Side-chain changes in a minibinder against ribonuclease VapC

The target is VapC, a ribonuclease of the kind found in bacterial toxin-antitoxin systems. The site spans several helices, their adjoining loops and a little of one strand, mixing hydrophobic side chains with charged ones and exposed backbone.

Target sequence: MIVLDTSALVTFLVGADALAEKVRTVSIGERLAAPHAVDLERASTLRGLVLGGKLPADEARRALDLLGIVKLRRYDHVPLLPRIWELRHNMGPYGAAYVALAESLDADLVTLDSKIARIPGLGCTVRDLRE

Starting binder, 74 residues: MSEKEKRLLKKAERFVKTEDGKEIVSFAMDRVKRLRKKMKEKRKREGGTKEEDEAELARFAHSILVALADQDLN

The binder's second helix lies along target residues P56 to I69, its third covers the stretch from target F12 to L32, and its first touches target I28. Mutations always refer to the binder, and each mutant is built on and compared with the baseline, the best design so far. All structures and all effects on binding are computed predictions, not measurements.

The first mutant, K4→L + V66→M + A67→Y + D70→Q, sends computed binding far down. In the baseline, the binder's small A67 sits against target F12 and R24, while its D70 rests on target I28 and hydrogen bonds to the G29 backbone. Binder K4 and V66 only graze target I28. Tyrosine may be too large for the alanine's space, but the mutant has no reliable pose and the four effects cannot be separated.

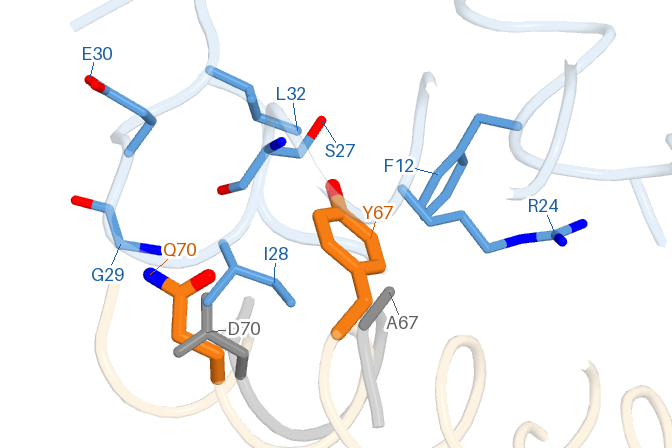
A67→Y + D70→Q near target F12, R24, I28 and G29, with old side chains gray, new ones orange and target residues blue. Throughout, dashed lines are the polar contacts of just the one model drawn; the text goes by what most predictions agree on, which may be fewer bonds.

With R31→M, computed binding drops sharply. This second-helix arginine forms a salt bridge with target E59 and a hydrogen bond to the target's V14 backbone. Methionine is also long and flexible but can make neither interaction, which probably explains why the binder can no longer be placed with confidence.

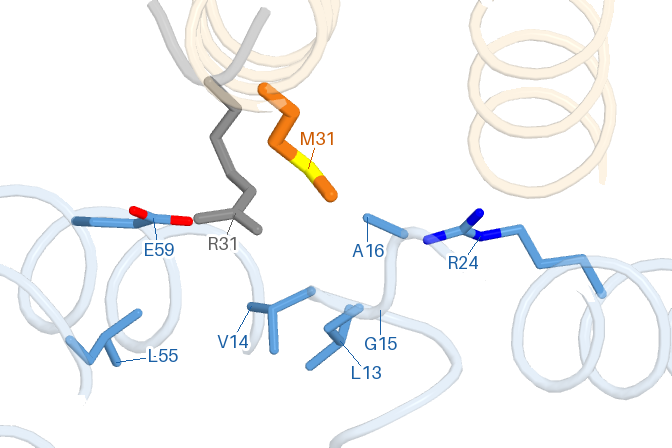
R31→M beside target V14, L55 and E59.

E23→W + F27→W + R31→H + S63→V also takes computed binding a long way down. The mutations remove salt bridges to target R62 and E59, enlarge the ring that lay against target A63 and L66, and delete the hydroxyl that bonded to target R24. No dependable pose emerges. Losing binder R31 could be enough to account for this, so little can be concluded about the other positions.

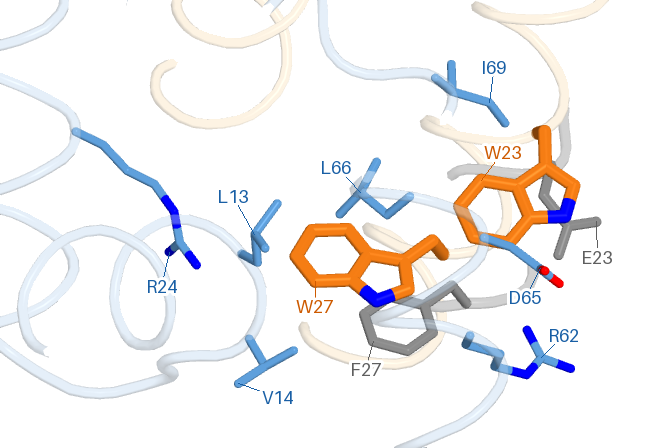
F27→W + E23→W near target L13, R62, L66 and I69.

With F27→Y, computed binding goes down. The binder's phenylalanine nestles among target E59, R62, A63 and L66, where the carbon stems of charged residues can serve as packing surface. Tyrosine adds only a hydroxyl, which may lack room or a hydrogen-bond partner here, although the mutant's pose is too uncertain to tell.

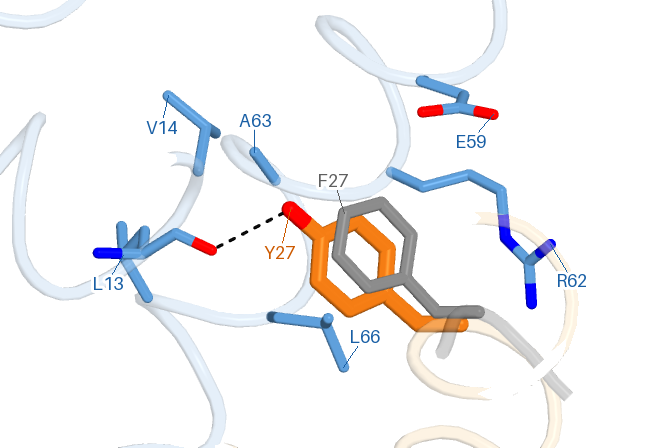
F27→Y among target E59, R62, A63 and L66.

R31→S brings a large fall in computed binding and leaves the complex poorly defined. Serine is polar, but it is uncharged and presumably too short to reach target E59 or the V14 backbone as arginine does. Polarity alone seems insufficient at this position.

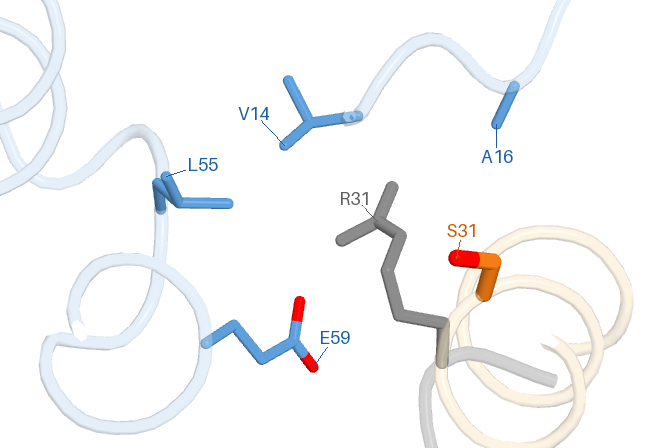
R31→S near target V14, A16 and E59.

R34→W sends computed binding far up. The arginine, further along the second helix, made salt bridges with target D58 and E59 and touched P56. Tryptophan instead lies across the target loop of G53, K54, L55 and P56, and binder R31 gains packing against target L55. Exposed salt bridges often contribute little because water competes for the charges, so a broad ring covering the loop is plausibly the better trade. This mutant becomes the baseline.

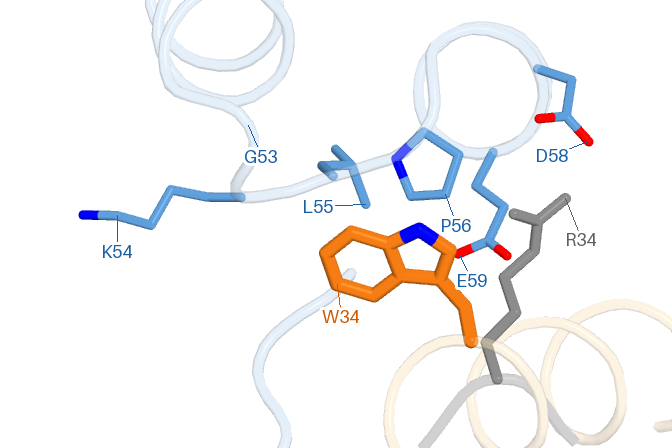
R34→W beside target G53 to P56, D58 and E59.

On this baseline, L8→F lowers computed binding. The first-helix leucine rested on target I28, whereas phenylalanine finds no lasting contact. Binder I24 also loses target L66, and binder N74 loses its bond to the target E30 backbone, suggesting that the ring shifts how the helices sit.

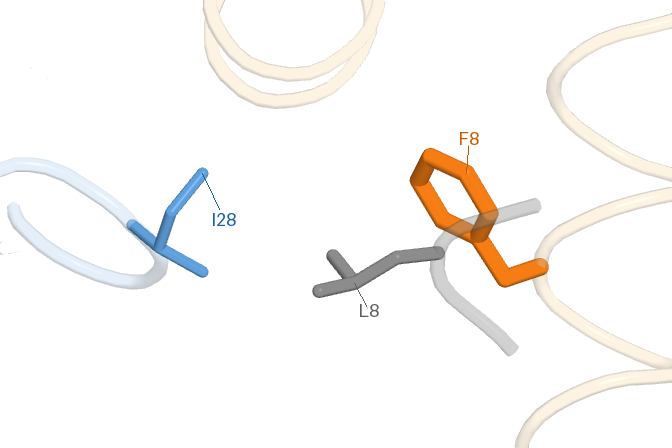
L8→F next to target I28.

For I24→A + W34→F + I64→W + Q71→F, computed binding falls steeply. Alanine gives up packing on target L66 and I69, and the smaller ring at 34 keeps target K54 to P56 but not G53. The new tryptophan retains target R24 and adds L66 and a bond to the L13 backbone. Phenylalanine at 71 packs among target F12, S27, L32 and V70, but forfeits glutamine's bonds to the S27 and E30 backbone. Crowding or stranded backbone groups could be responsible, though no single mutation can be blamed.

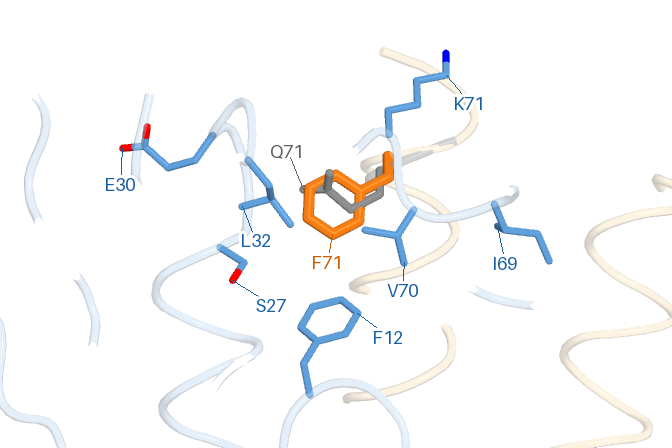
Q71→F among target F12, S27, E30, L32 and V70.

F60→Y leaves computed binding about where it was. Either ring on the third helix covers target G15, A16 and R24. The hydroxyl adds a bond to the target L13 backbone, while binder L35 loses touch with target A16. Gain and loss may cancel, and the baseline keeps phenylalanine.

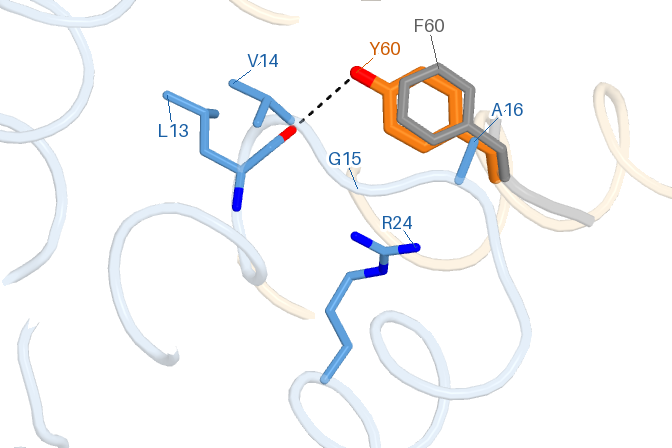
F60→Y beside target L13, G15, A16 and R24.

With I64→N, computed binding holds roughly steady. Isoleucine's packing against target R24 gives way to a hydrogen bond with the target L13 backbone, and binder L35 again leaves target A16. A small amide seems acceptable here because it finds a partner, but the mutation is not carried forward.

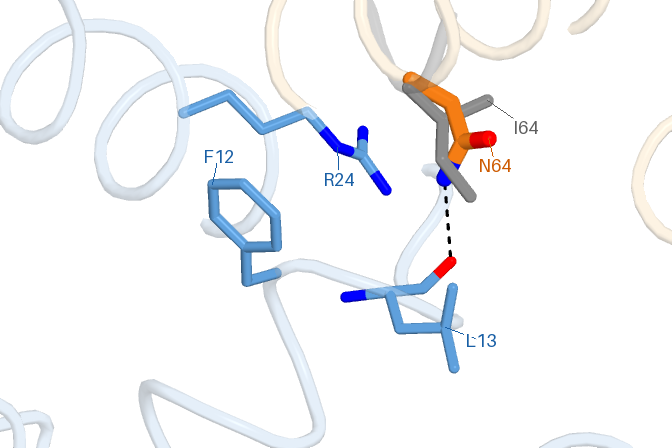
I64→N near target F12, L13 and R24.

D30→A makes little difference to computed binding and is not kept. The salt bridge to target R62 disappears, leaving alanine to skim target E59 and R62, and binder N74 loses its bond to target E30. The bridge may be dispensable because binder E23 and S26 also engage that arginine.

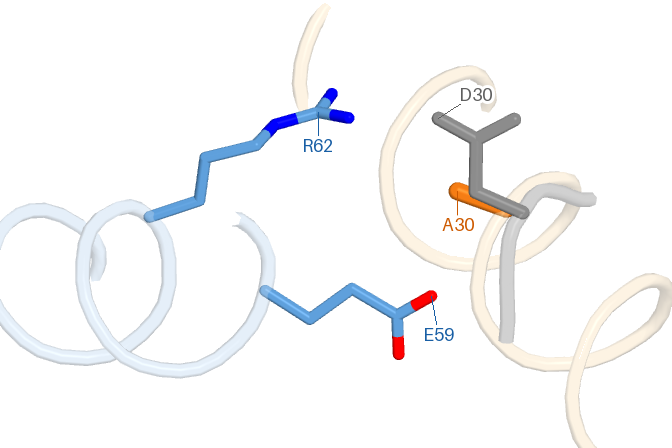
D30→A facing target E59 and R62.

R31→M, now in the presence of binder W34, drives computed binding far down again. Here the arginine packs against target L55 as well as bonding to target V14 and E59, and without it no trustworthy pose remains. The nearby tryptophan apparently cannot make up for those polar contacts.

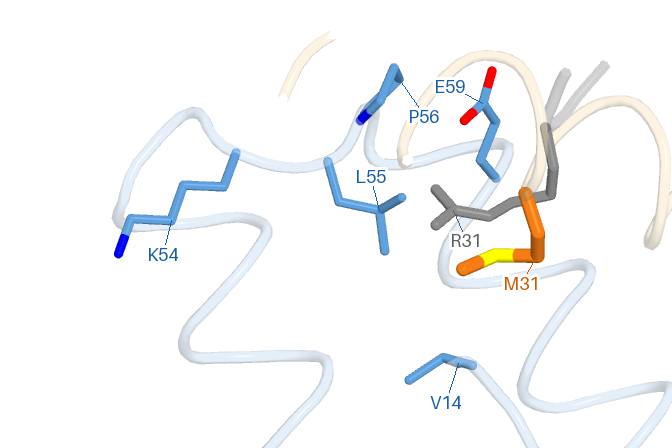
R31→M near target V14, L55, P56 and E59.

After F27→K, computed binding plunges. A flat hydrophobic ring lying against target E59, R62 and L66 becomes a flexible chain with a positive tip. The mutant's placement is uncertain, but lost packing and a like charge near target R62 are both reasonable explanations.

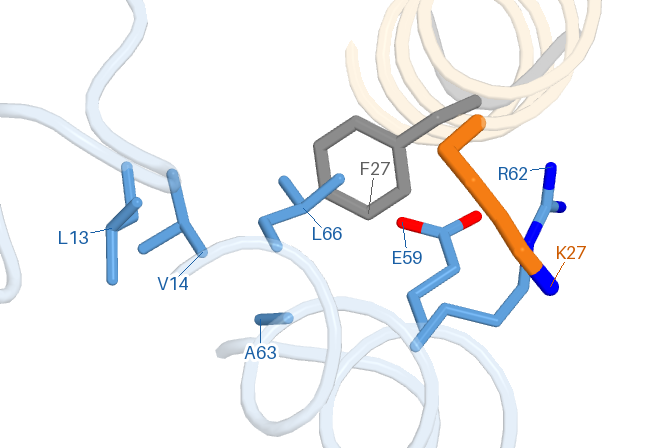
F27→K, overlaid on the earlier design's pose, with target E59, R62, A63 and L66.

L68→W moves computed binding down. The third-helix leucine touches target F12 and I69. Tryptophan keeps both and reaches target L13, L66 and V70, while binder F27 picks up target V14. These richer contacts do not explain the decline.

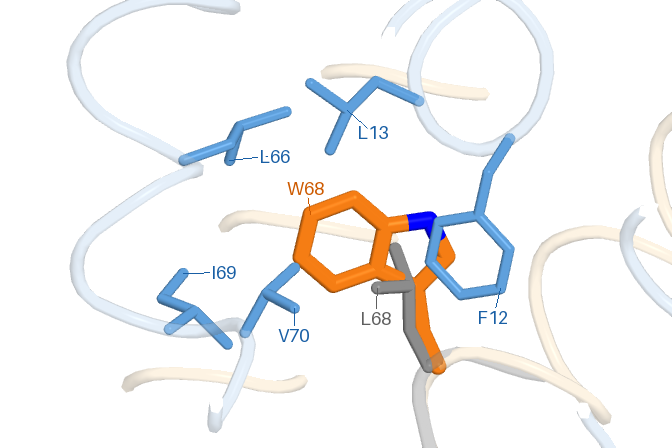
L68→W among target F12, L13, L66, I69 and V70.

R31→Y cuts computed binding heavily, with no settled arrangement of the two chains. Tyrosine offers bulk and a hydrogen-bond donor, but no charge to pair with target E59. Taken with methionine and serine, it suggests that the position needs arginine's combination of reach, charge and bonding to the target V14 backbone. The baseline still carries R34→W as its only mutation.

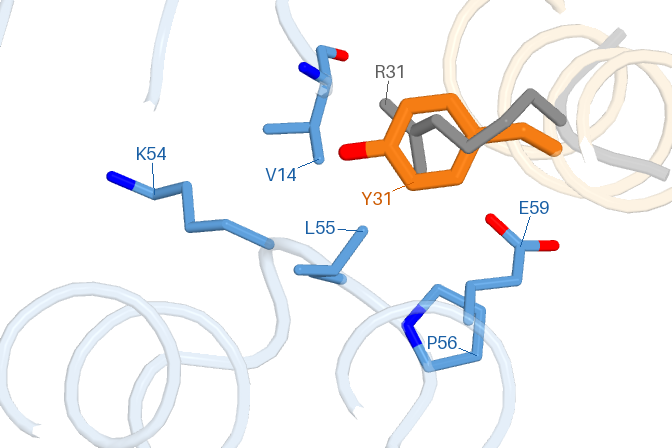
R31→Y, overlaid on the earlier design's pose, with target V14, L55 and E59.

With I24→V + E56→L + F60→K + Q71→N, computed binding goes far down. Valine only brushes target L66, and leucine makes no steady contact where glutamate had grazed target A16 and D17. Lysine bonds to the target A16 backbone but loses the ring's cover of G15 and R24. The shorter amide at 71 turns from target S27, E30 and L32 to target K71. Binder R31 and W34 also lose target L55, and binder S63 loses target R24, so the disturbance is widespread and has no isolated cause.

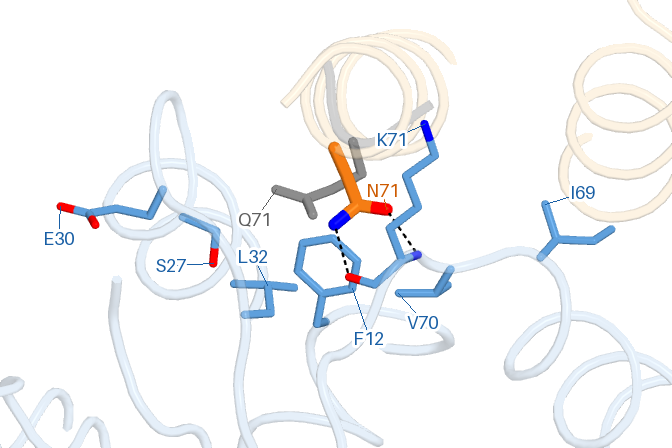
Q71→N near target S27, E30, L32 and K71.

D72→A raises computed binding and becomes the baseline. The aspartate, near the end of the third helix, had a backbone hydrogen bond with target K71, while alanine just skims target I69. Elsewhere, binder Q71 gains packing with target F12 and V70, and binder E23 with target I69, although binder I24 loses target L66 and binder F60 loses target R24. Removing the charge may let the helix end settle against the hydrophobic surface.

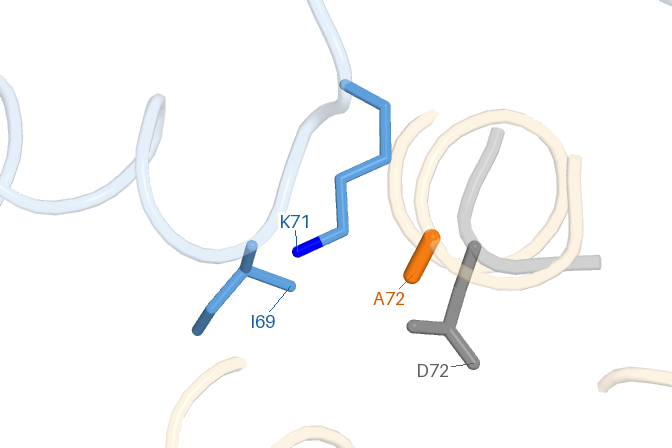
D72→A beside target I69 and K71.

With D20→W + E56→M + I64→D + A72→Q, computed binding drops a long way and the pose becomes unreliable. Binder D20 had rested on target I69 and binder I64 on target R24, while the other two positions made only glancing contact. Partly burying a charge at 64 could be costly, as aspartate cannot donate the hydrogen bond that asparagine did, but any of the four mutations may contribute.

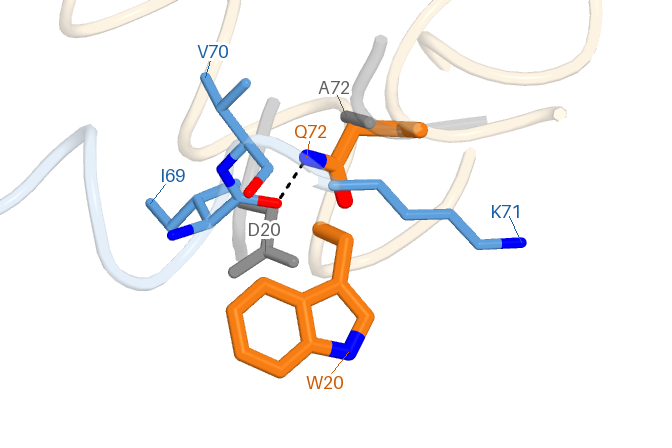
A72→Q + D20→W near target I69, V70 and K71.

For I24→A + W34→F + E56→Q + I64→N, computed binding goes up, and all four mutations are kept. Phenylalanine preserves the packing on target K54, L55 and P56. Glutamine bonds to the target A16 backbone, and asparagine trades packing on target R24 for a bond to the L13 backbone. Alanine leaves target I69, which binder F15 now reaches. Binder E23 moves from target I69 to L66, binder F27 gains target L13, and binder L68 loses target F12. The backbone bonds may work together, but the credit belongs to the set. Because I24→A + W34→F also appeared in a mutant that fell steeply, that earlier fall more likely involved I64→W or Q71→F, though the baselines differ.

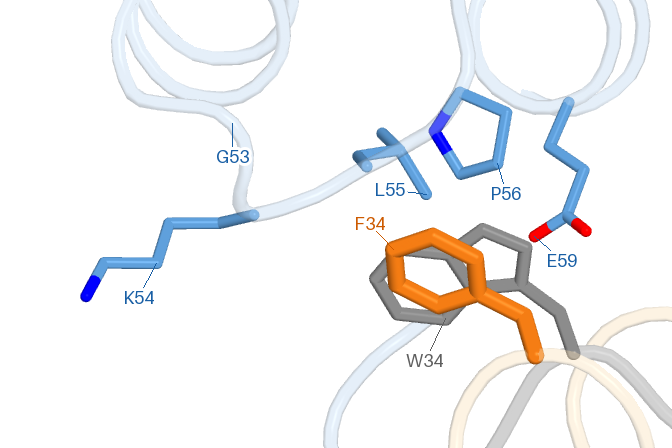
W34→F beside target K54, L55 and P56.

This mutant is the best design overall, with a confidently modelled interface and computed binding far above that of the start. It differs from the start by I24→A + R34→F + E56→Q + I64→N + D72→A.

Final sequence: MSEKEKRLLKKAERFVKTEDGKEAVSFAMDRVKFLRKKMKEKRKREGGTKEEDEAQLARFAHSNLVALADQALN

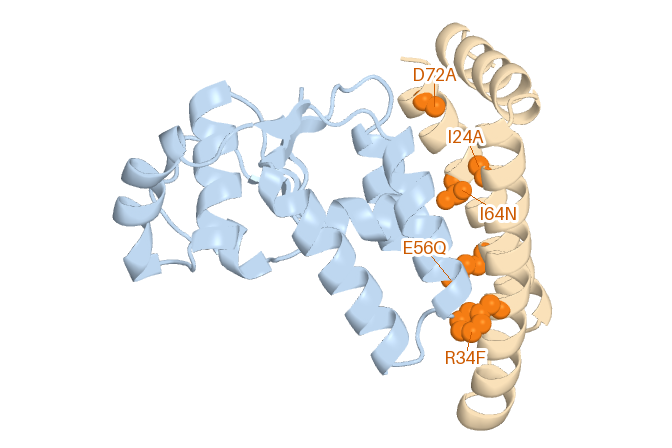
The final complex, with the target pale blue, the binder pale orange and side chains that differ from the start as orange spheres.

Against this target, the predictions favor a second helix that carries arginine at 31 for target E59 and the V14 backbone, phenylalanine at 27 for the surface around target A63 and L66, and an aromatic ring at 34 over target K54 to P56. On the third helix they favor phenylalanine or tyrosine at 60, alanine at 72, and amides that meet exposed target backbone at 56, 64 and 71, although the preference for those amides rests on combined mutations. The salt bridge from binder position 30 appears optional. The predictions argue against replacing binder R31, putting a hydroxyl or positive charge at 27, and swapping the leucines at 8 and 68 for larger rings.